# Interface replacements in an antibody Fv against nucleoside 2-deoxyribosyltransferase

Target, nucleoside 2-deoxyribosyltransferase: MKFYIAARFDKRDEVKELHKVLIETGHEIVGDWTGHQPIKPYDKNQDMAKEYSVDDINSAKDADVFIILSDEAGTGMYVELGAAIASNLLIGKPKIYAVGEHNSRSMFYFHPSVERFSSVEDVLSVI

Starting Fv: VH: QVQLQESGPGLVKPSETLSLTCTVSGFTGRYPYNHWVRQAPGKGLEWLGVILNTVPLKYNTPFTSRLTISVDTSKNQFSLKLSSVTAADTAVYYCARLDVDEGTHWGQGTLVTVSS VL: EIVLTQSPDFQSVTPKEKVTITCRASQSVSKFLHWYQQKPDQSPKLLIKHATELQSGIPSRFSGSGSGTDFTLTINSLEAEDAATYYCQQNLNGQYTFGQGTKLEIK

Folding the sequences together gives this model.
């Protein structure tokens, strides 16, 4: 299955480890943003911001499985969640999972297309 | 470098539970995943199941009713329990990490014989 | 369940000859197909990962090809130490399967 993992940029090393286990268990990663360069402030890196935002949104909507790692902070990952929800409503994919102790911070984690789990391991055990 | 070592009884009576432990050394990352594989004498390799951290992800279909894989994180160990064994369960049992991108790591295997 | 069928089951081979072992999957496994060597009384050893990628430390006489359903392991100049049983293995979507094995002997 094709996976997209949404998280804060500061969590990219954790996401790299998750990508490794997904690949080793016979899955694919779409939109590996963990290799993106930090590009803040965005107004001084407009071409990269355009490229990254296009790639990340397309990958999030085109995945088979979308996992968001809930966090106390972060903004970009909620835009990607919105794209995944919209795609699910239109074409029935991706399957959407919100993971972690902060997965009640937003009303969008309670959208009917989103399933909430405490861990990635639990998500992988049901799919 | 990851190292794995199987331990447990080499003889189990029919209808009882086969129980093995694998001790893991040399560390793992945030998402350790570990396998059990067996090989009956003169036969091929048979995958049994995989566990990610403390969560079993999948068991091979014929074993879903009899097989339990679990972890003791305090001892860096994961275990196999196979209930209601018969002579058909006689095999060499391997614990393994099947991370092909890092190279695979196998225990040396332990023969378990199911006999009266 | 994805079934892997190897061919042949057994082959007796003269040193320095080319050996070809095939693995057919019952459905596409994309590139998630790997090859292992097992010598008597030893644990399996990874040879080829992701259908075509030679594992570090494996002699260049070993090669893999294919994708989807049809895969091949080739030994271009067989050496005496290559007498072993060879397995293909797939792990698509976290479900692991081994082929039945191919035993190579030296004439």
């Amino acid at each position: 299955m094709k996976f997209y993992i949404a998280a804060r940029f500061d969590k990219r090393d954790e996401v790299k480890e998750l990508h490794k286990v997904l690949i080793e268990t016979g899955h694919e990663i779409v939109g590996d943003w963990t290799g993106h360069q930090p590009i803040k402030p965005y107004d001084k890196n407009q071409d990269m911001a355009k490229e990254y935002s296009v790639d990340d949104i397309n990958s999030a909507k085109d995945a088979d499985v979308f996992i968001i790692l809930s966090d106390e902070a972060g903004t970009g990952m909620y835009v990607e969640l919105g794209a995944a929800i919209a795609s699910n409503l239109l074409i029935g994919k991706p399957k959407i999972y919100a993971v972690g102790e902060h997965n009640s911070r937003s009303m969008f984690y309670f959208h009917p297309s989103v399933e909430r789990f405490s861990s990635v391991e639990d998500v992988l055990s049901v799919i | 470098q990851v190292q794995l070592q199987e331990s447990g009884p080499g003889l189990v009576k029919p209808s009882e539970t086969l129980s093995l432990t694998c001790t893991v050394s040399g560390f793992t990352g945030r998402y350790p995943y570990n396998h059990w594989v067996r090989q009956a004498p003169g036969k091929g390799l048979e995958w049994l199941g995989v566990i990610l951290n403390t969560v079993p992800l999948k068991y091979n279909t014929p074993f879903t009713s009899r097989l339990t894989i679990s972890v003791d994180t305090s001892k860096n160990q994961f275990s196999l329990k196979l209930s209601s064994v018969t002579a058909a369960d006689t095999a060499v049992y391997y614990c393994a990490r099947l991370d092909v991108d890092e190279g695979t790591h196998w225990g040396q295997g332990t023969l378990v014989t199911v006999s009266s | 369940e994805i079934v892997l069928t190897q061919s042949p089951d057994f082959q007796s081979v003269t040193p320095k000859e080319k050996v070809t072992i095939t693995c057919r999957a019952s459905q596409s496994v994309s590139k998630f197909l790997h090859w292992y060597q097992q010598k008597p009384d030893q644990s399996p050893k990874l040879l080829i990962k992701h259908a075509t990628e030679l594992q570090s430390g494996i002699p260049s006489r070993f090669s893999g090809s294919g994708s989807g359903t049809d895969f091949t392991l080739t030994i271009n100049s067989l050496e005496a130490e290559d007498a072993a049983t060879y397995y293909c293995q797939q792990n698509l979507n976290g479900q692991y399967t081994f082929g039945q094995g191919t035993k190579l002997e030296i004439k």

The site comprised two helical stretches of the target, Glu14 to Thr25 and Val120 to Ser125, with loop residues Met1, Gly26, His27 and Ile127. VH covered the helices, while VL hydrogen-bonded to the backbone around the end of the first.

Antibody residues carry a VH or VL label and are numbered sequentially along each chain; unlabelled residues are the target's. All structures and effects on binding were computed rather than measured.

## VH Y31N and D99N, VL G94N

Together, VH Y31N, VH D99N and VL G94N were predicted to diminish binding sharply. VH Tyr31 in CDR-H1 had bridged the helices through Glu17, Leu18, Val21 and Glu121. VH Asp99 had sat against Glu24, and VL Gly94 had shared a backbone hydrogen bond with Thr25. The mutant gave no reliable structure, leaving the lost ring only a suspect.

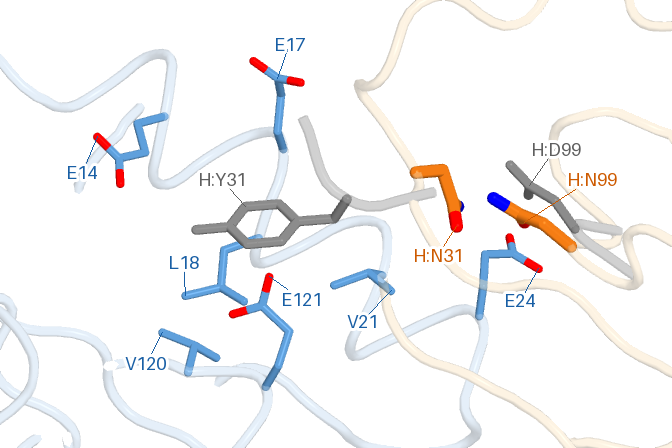
VH Y31N and D99N overlaid on the earlier pose near Val21, Glu24 and Glu121, with old side chains gray, new ones orange and target residues blue. Only one of the repeated predictions is pictured each time, with dashes for its possible hydrogen bonds; the text counts only contacts that most of the models share.

## VH Y33N, V100K and E102Y, VL N91S

Combining VH Y33N, V100K and E102Y with VL N91S was expected to reduce affinity greatly. VH Tyr33 had rested on Thr25, and VL Asn91 had hydrogen-bonded to the Glu24 backbone, whereas the two CDR-H3 residues hardly met the target. The mutant could not be placed reliably, nor the loss assigned to one replacement.

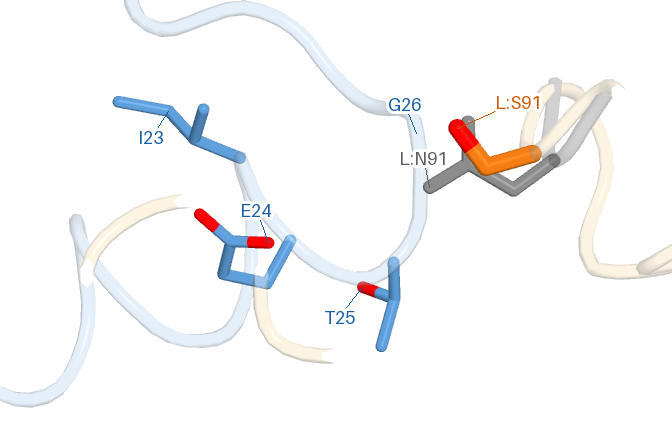
VL N91S overlaid on the earlier pose beside Glu24 and Thr25.

## VH L52N

VH L52N alone was predicted to diminish binding severely. This CDR-H2 leucine had lain against Val21 and Glu121. No dependable complex emerged, but a polar amide probably suited the nonpolar surface around Val21 poorly.

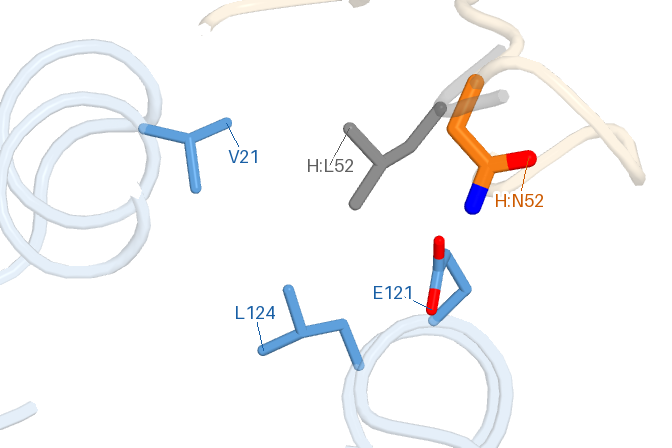
VH L52N overlaid on the earlier pose near Val21, Glu121 and Leu124.

## VH Y33K

The CDR-H1 replacement VH Y33K was expected to reduce affinity. Where tyrosine had packed against Thr25, lysine only grazed Val21, Glu24 and Thr25. Other losses included the salt bridge from VH Arg30 to Glu17 and the VH Tyr31 contact with Val21. A positive charge near Glu24 apparently could not substitute for packing.

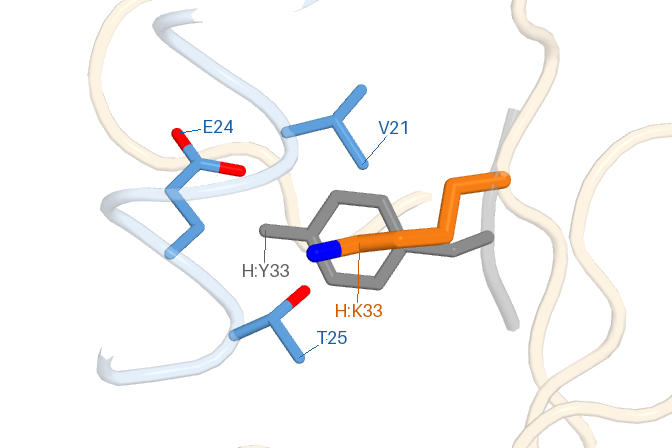
VH Y33K beside Val21, Glu24 and Thr25.

## VH Y33N

On its own, VH Y33N was predicted to diminish binding greatly. It removed the ring that had covered Thr25, and the mutant's pose was uncertain. Asparagine was probably too small and polar to fill that space.

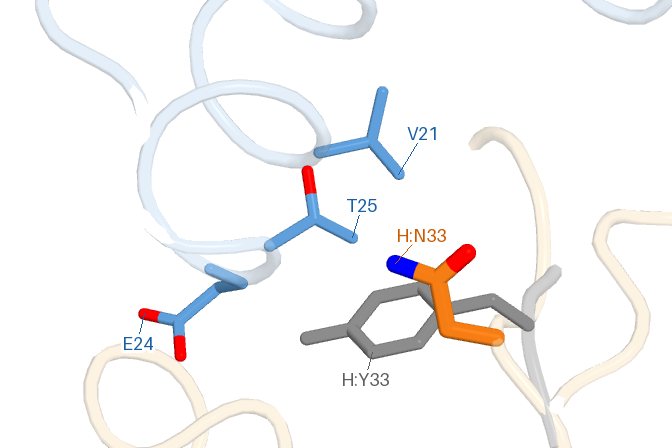
VH Y33N overlaid on the earlier pose beside Val21, Glu24 and Thr25.

## VH Y31V

A large reduction in affinity was expected from VH Y31V. Although the new contacts could not be established, valine presumably lacked the reach to span Leu18, Val21 and Glu121 as tyrosine had. Hydrophobicity alone seemed insufficient here.

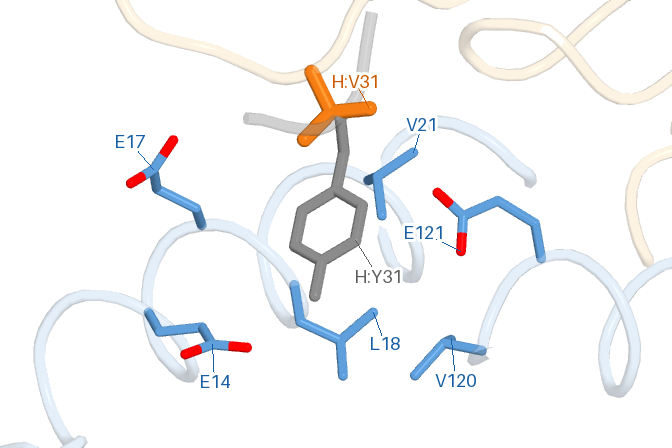
VH Y31V overlaid on the earlier pose among Glu17, Leu18, Val21 and Glu121.

## VH R30K, Y33F and V55G, VL N93D

The mutant carrying VH R30K, Y33F and V55G with VL N93D was predicted to bind far more weakly. The original VH residues had supplied a salt bridge to Glu17 and packing against Thr25 and Glu121, while VL Asn93 had engaged Met1, Gly26 and His27. Several replacements were conservative, but without a trustworthy structure none could be cleared or blamed.

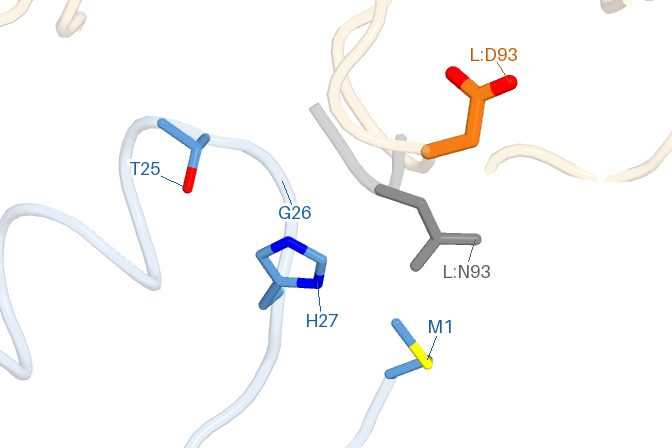
VL N93D overlaid on the earlier pose near Met1, Gly26 and His27.

## VH Y33W

VH Y33W was expected to enhance affinity, and became the working design. Tryptophan exchanged the Thr25 contact for packing along Lys20, Val21 and Glu24, suggesting that a broader nonpolar face suited this helix. Elsewhere, VH Lys58 gained a hydrogen bond to the Ile127 backbone, and VH Asp99 stopped pressing against Glu24.

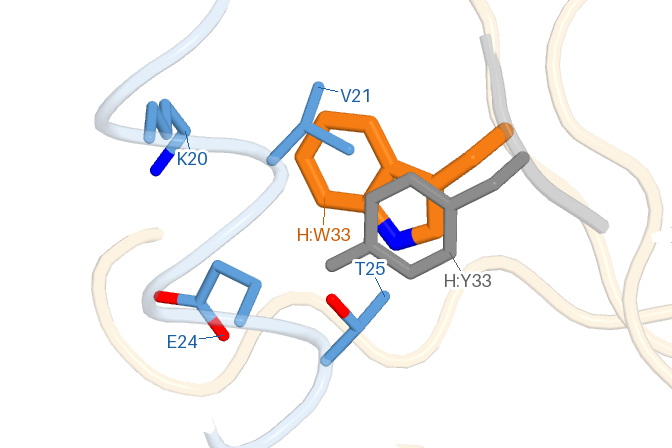
VH Y33W beside Lys20, Val21, Glu24 and Thr25.

## VH G29P, W33L and D101S

VH G29P, W33L and D101S were together predicted to boost binding, and all were carried forward. VH Leu33 nestled against Val21 and Thr25. VH Ser101 kept a backbone hydrogen bond to Glu24 and replaced a like-charge pairing with another hydrogen bond. VH Pro29 made no lasting contact, though it may have stiffened CDR-H1. The gain came despite VH Arg30 letting go of Glu17, and could not be credited to one replacement.

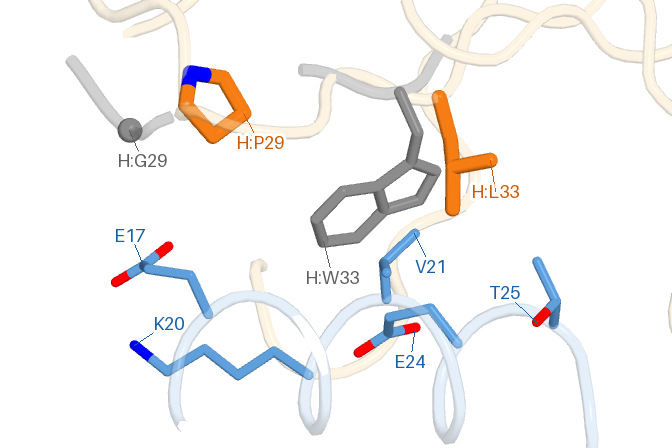
VH W33L and G29P with Glu17, Val21 and Thr25.

## VL L92Y

VL L92Y was expected to leave affinity essentially unchanged and was not kept. This CDR-L3 leucine had only brushed Thr25 and Gly26, and tyrosine merely skimmed Gly26, so the larger ring apparently had little to engage.

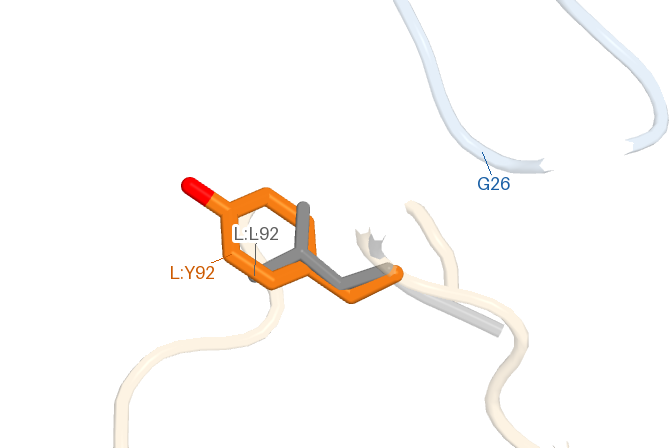
VL L92Y near Gly26.

## VH R30K, D99S and S101E, VL L92G

Diminished binding was predicted for VH R30K, D99S and S101E with VL L92G. VH Lys30 preserved the salt bridge that arginine by then made with Glu14, VH Ser99 hydrogen-bonded to Glu24, and VL Gly92 remained peripheral. However, VH Glu101 lost serine's hydrogen bonds to Glu24, VH Val100 lost its own, and VH Tyr31 slipped off Val21. These losses may have outweighed the relief of repulsion at VH position 99.

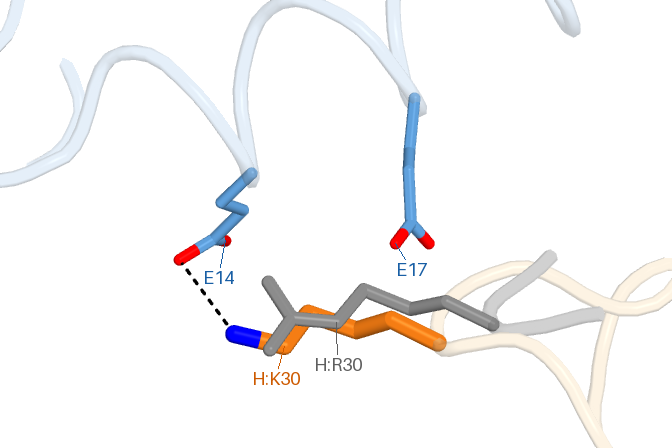
VH R30K beside Glu14 and Glu17.

## VH L57Q, D99G and S101D, VL L92Y

VH L57Q, D99G and S101D with VL L92Y were expected to enhance affinity, and this mutant became the working design. In CDR-H2, VH Gln57 retained leucine's packing against Leu124 and Ser125 while adding hydrogen bonds to the Glu121 and Ser125 backbone. VH Gly99 removed a carboxylate beside Glu24 and bonded to that residue through its backbone. The restored VH Asp101 gave up the Glu24 bonds and only grazed Ile23, and VL Tyr92 stayed marginal. The glutamine and glycine were thus the likeliest contributors, though neither was tested alone.

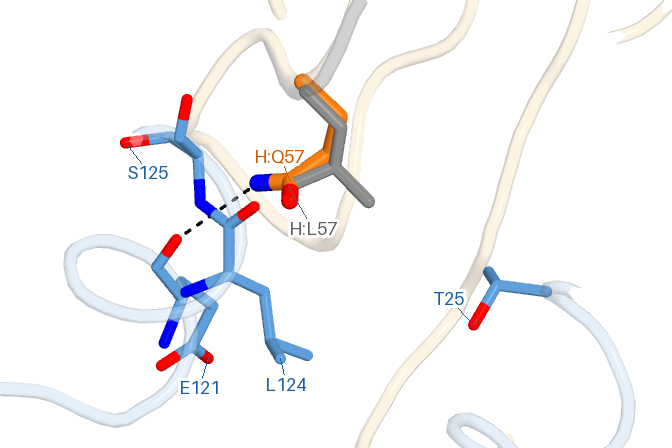
VH L57Q with Glu121, Leu124 and Ser125.

## VH L33H

VH L33H was predicted to diminish binding steeply. Leucine had fitted against Val21, Glu24 and Thr25, whereas histidine yielded no credible pose. Its polar ring probably matched this patch poorly, in keeping with asparagine and lysine.

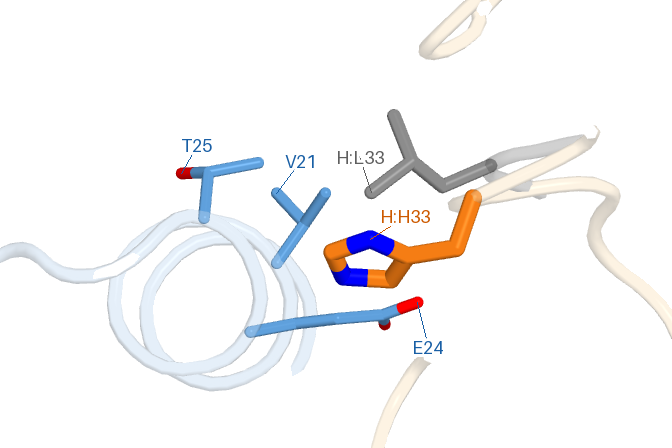
VH L33H overlaid on the earlier pose beside Val21, Glu24 and Thr25.

## VH L33Y, T54N and E102Y

Affinity was expected to fall greatly with VH L33Y, T54N and E102Y. VH Thr54 had made no stable contact and VH Glu102 had scarcely reached Lys20, which cast suspicion on the loss of leucine's packing. Yet the starting design had accommodated tyrosine there, and with the complex unresolved, effects on loop shape remained possible.

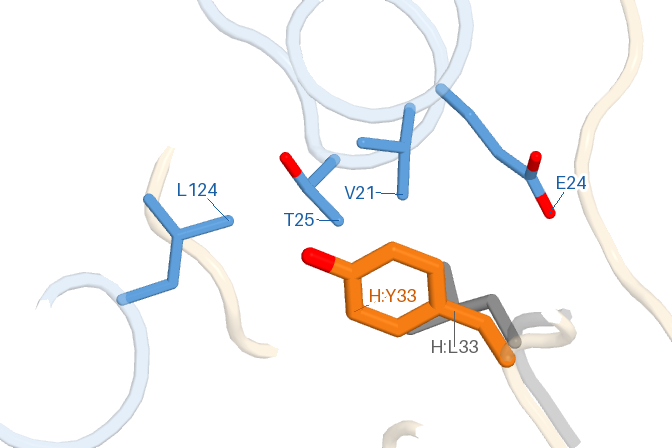
VH L33Y overlaid on the earlier pose near Val21, Thr25 and Leu124.

## VH V55F, VL F32E and Y92L

VH V55F with VL F32E and Y92L was predicted to diminish binding heavily. VH Phe55 extended its packing from Glu121 to Asp122, and VL Leu92 changed little. In CDR-L1, however, VL Glu32 lost phenylalanine's contacts with Gly26 and His27. VL Asn93 also shifted its backbone bond from Gly26 to Thr25, and VH Leu52 left Val21. Trading an aromatic contact for a charge plausibly unsettled the interface.

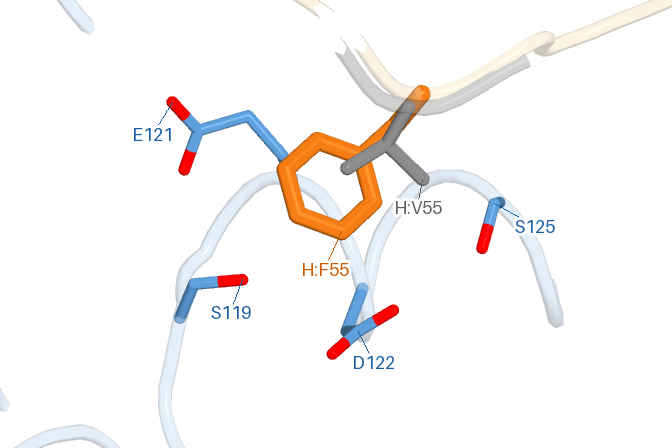
VH V55F beside Glu121 and Asp122.

## VH R30K, L33F and N53G, VL Y92K

The combination of VH R30K, L33F and N53G with VL Y92K was expected to reduce affinity drastically. Glycine removed the VH Asn53 side chain, which had hydrogen-bonded to Glu121, and phenylalanine put a rigid ring where leucine had fitted. VH Arg30 had paired with Glu14, while VL Tyr92 had been peripheral. No reliable model was available to separate these effects.

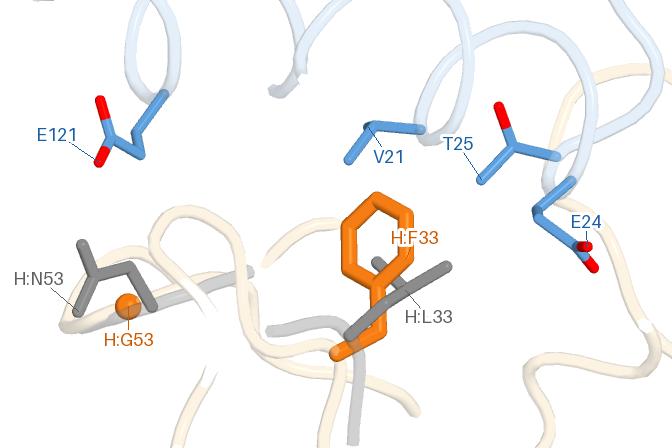
VH L33F and N53G overlaid on the earlier pose with Val21, Thr25 and Glu121.

## The final design and what the target favored

The best design carried VH G29P, Y33L, L57Q and D99G with VL L92Y. Its interface was modelled with confidence, and it was predicted to bind far better than the starting Fv.

Final Fv: VH: QVQLQESGPGLVKPSETLSLTCTVSGFTPRYPLNHWVRQAPGKGLEWLGVILNTVPQKYNTPFTSRLTISVDTSKNQFSLKLSSVTAADTAVYYCARLGVDEGTHWGQGTLVTVSS VL: EIVLTQSPDFQSVTPKEKVTITCRASQSVSKFLHWYQQKPDQSPKLLIKHATELQSGIPSRFSGSGSGTDFTLTINSLEAEDAATYYCQQNYNGQYTFGQGTKLEIK

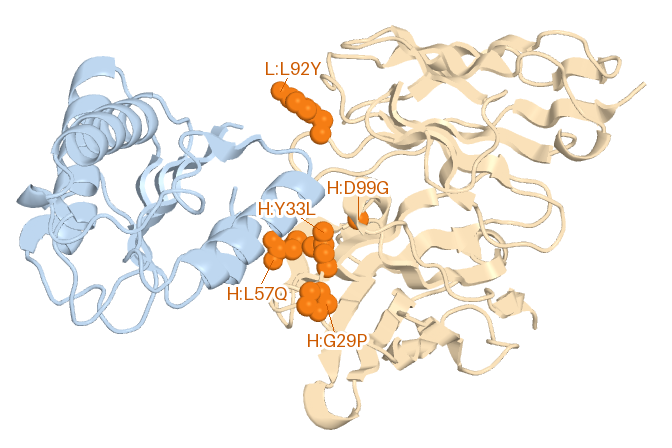
The whole final complex, with the target pale blue, the Fv pale orange and side chains differing from the start as orange spheres.

The predictions favored nonpolar packing around Val21, supplied by a long aromatic side chain at VH 31, leucine at VH 52, and leucine or tryptophan at VH 33. Valine at VH 31, asparagine at VH 52, and asparagine, histidine or lysine at VH 33 were each unfavorable alone. Phenylalanine at VH 33 appeared only in unfavorable combinations.

Around that core, the evidence came from grouped replacements and was less certain. The predictions favored glutamine at VH 57 to reach the target backbone and glycine rather than an acid at VH 99 beside Glu24, with VH Arg30 and VH Asn53 retained against Glu14 and Glu121. They also favored keeping VL Phe32 over Gly26 and His27, avoiding an acid there, and preserving the hydrogen bonds from VL Asn91, VL Asn93, VL Gly94 and VL Tyr96 to the target backbone.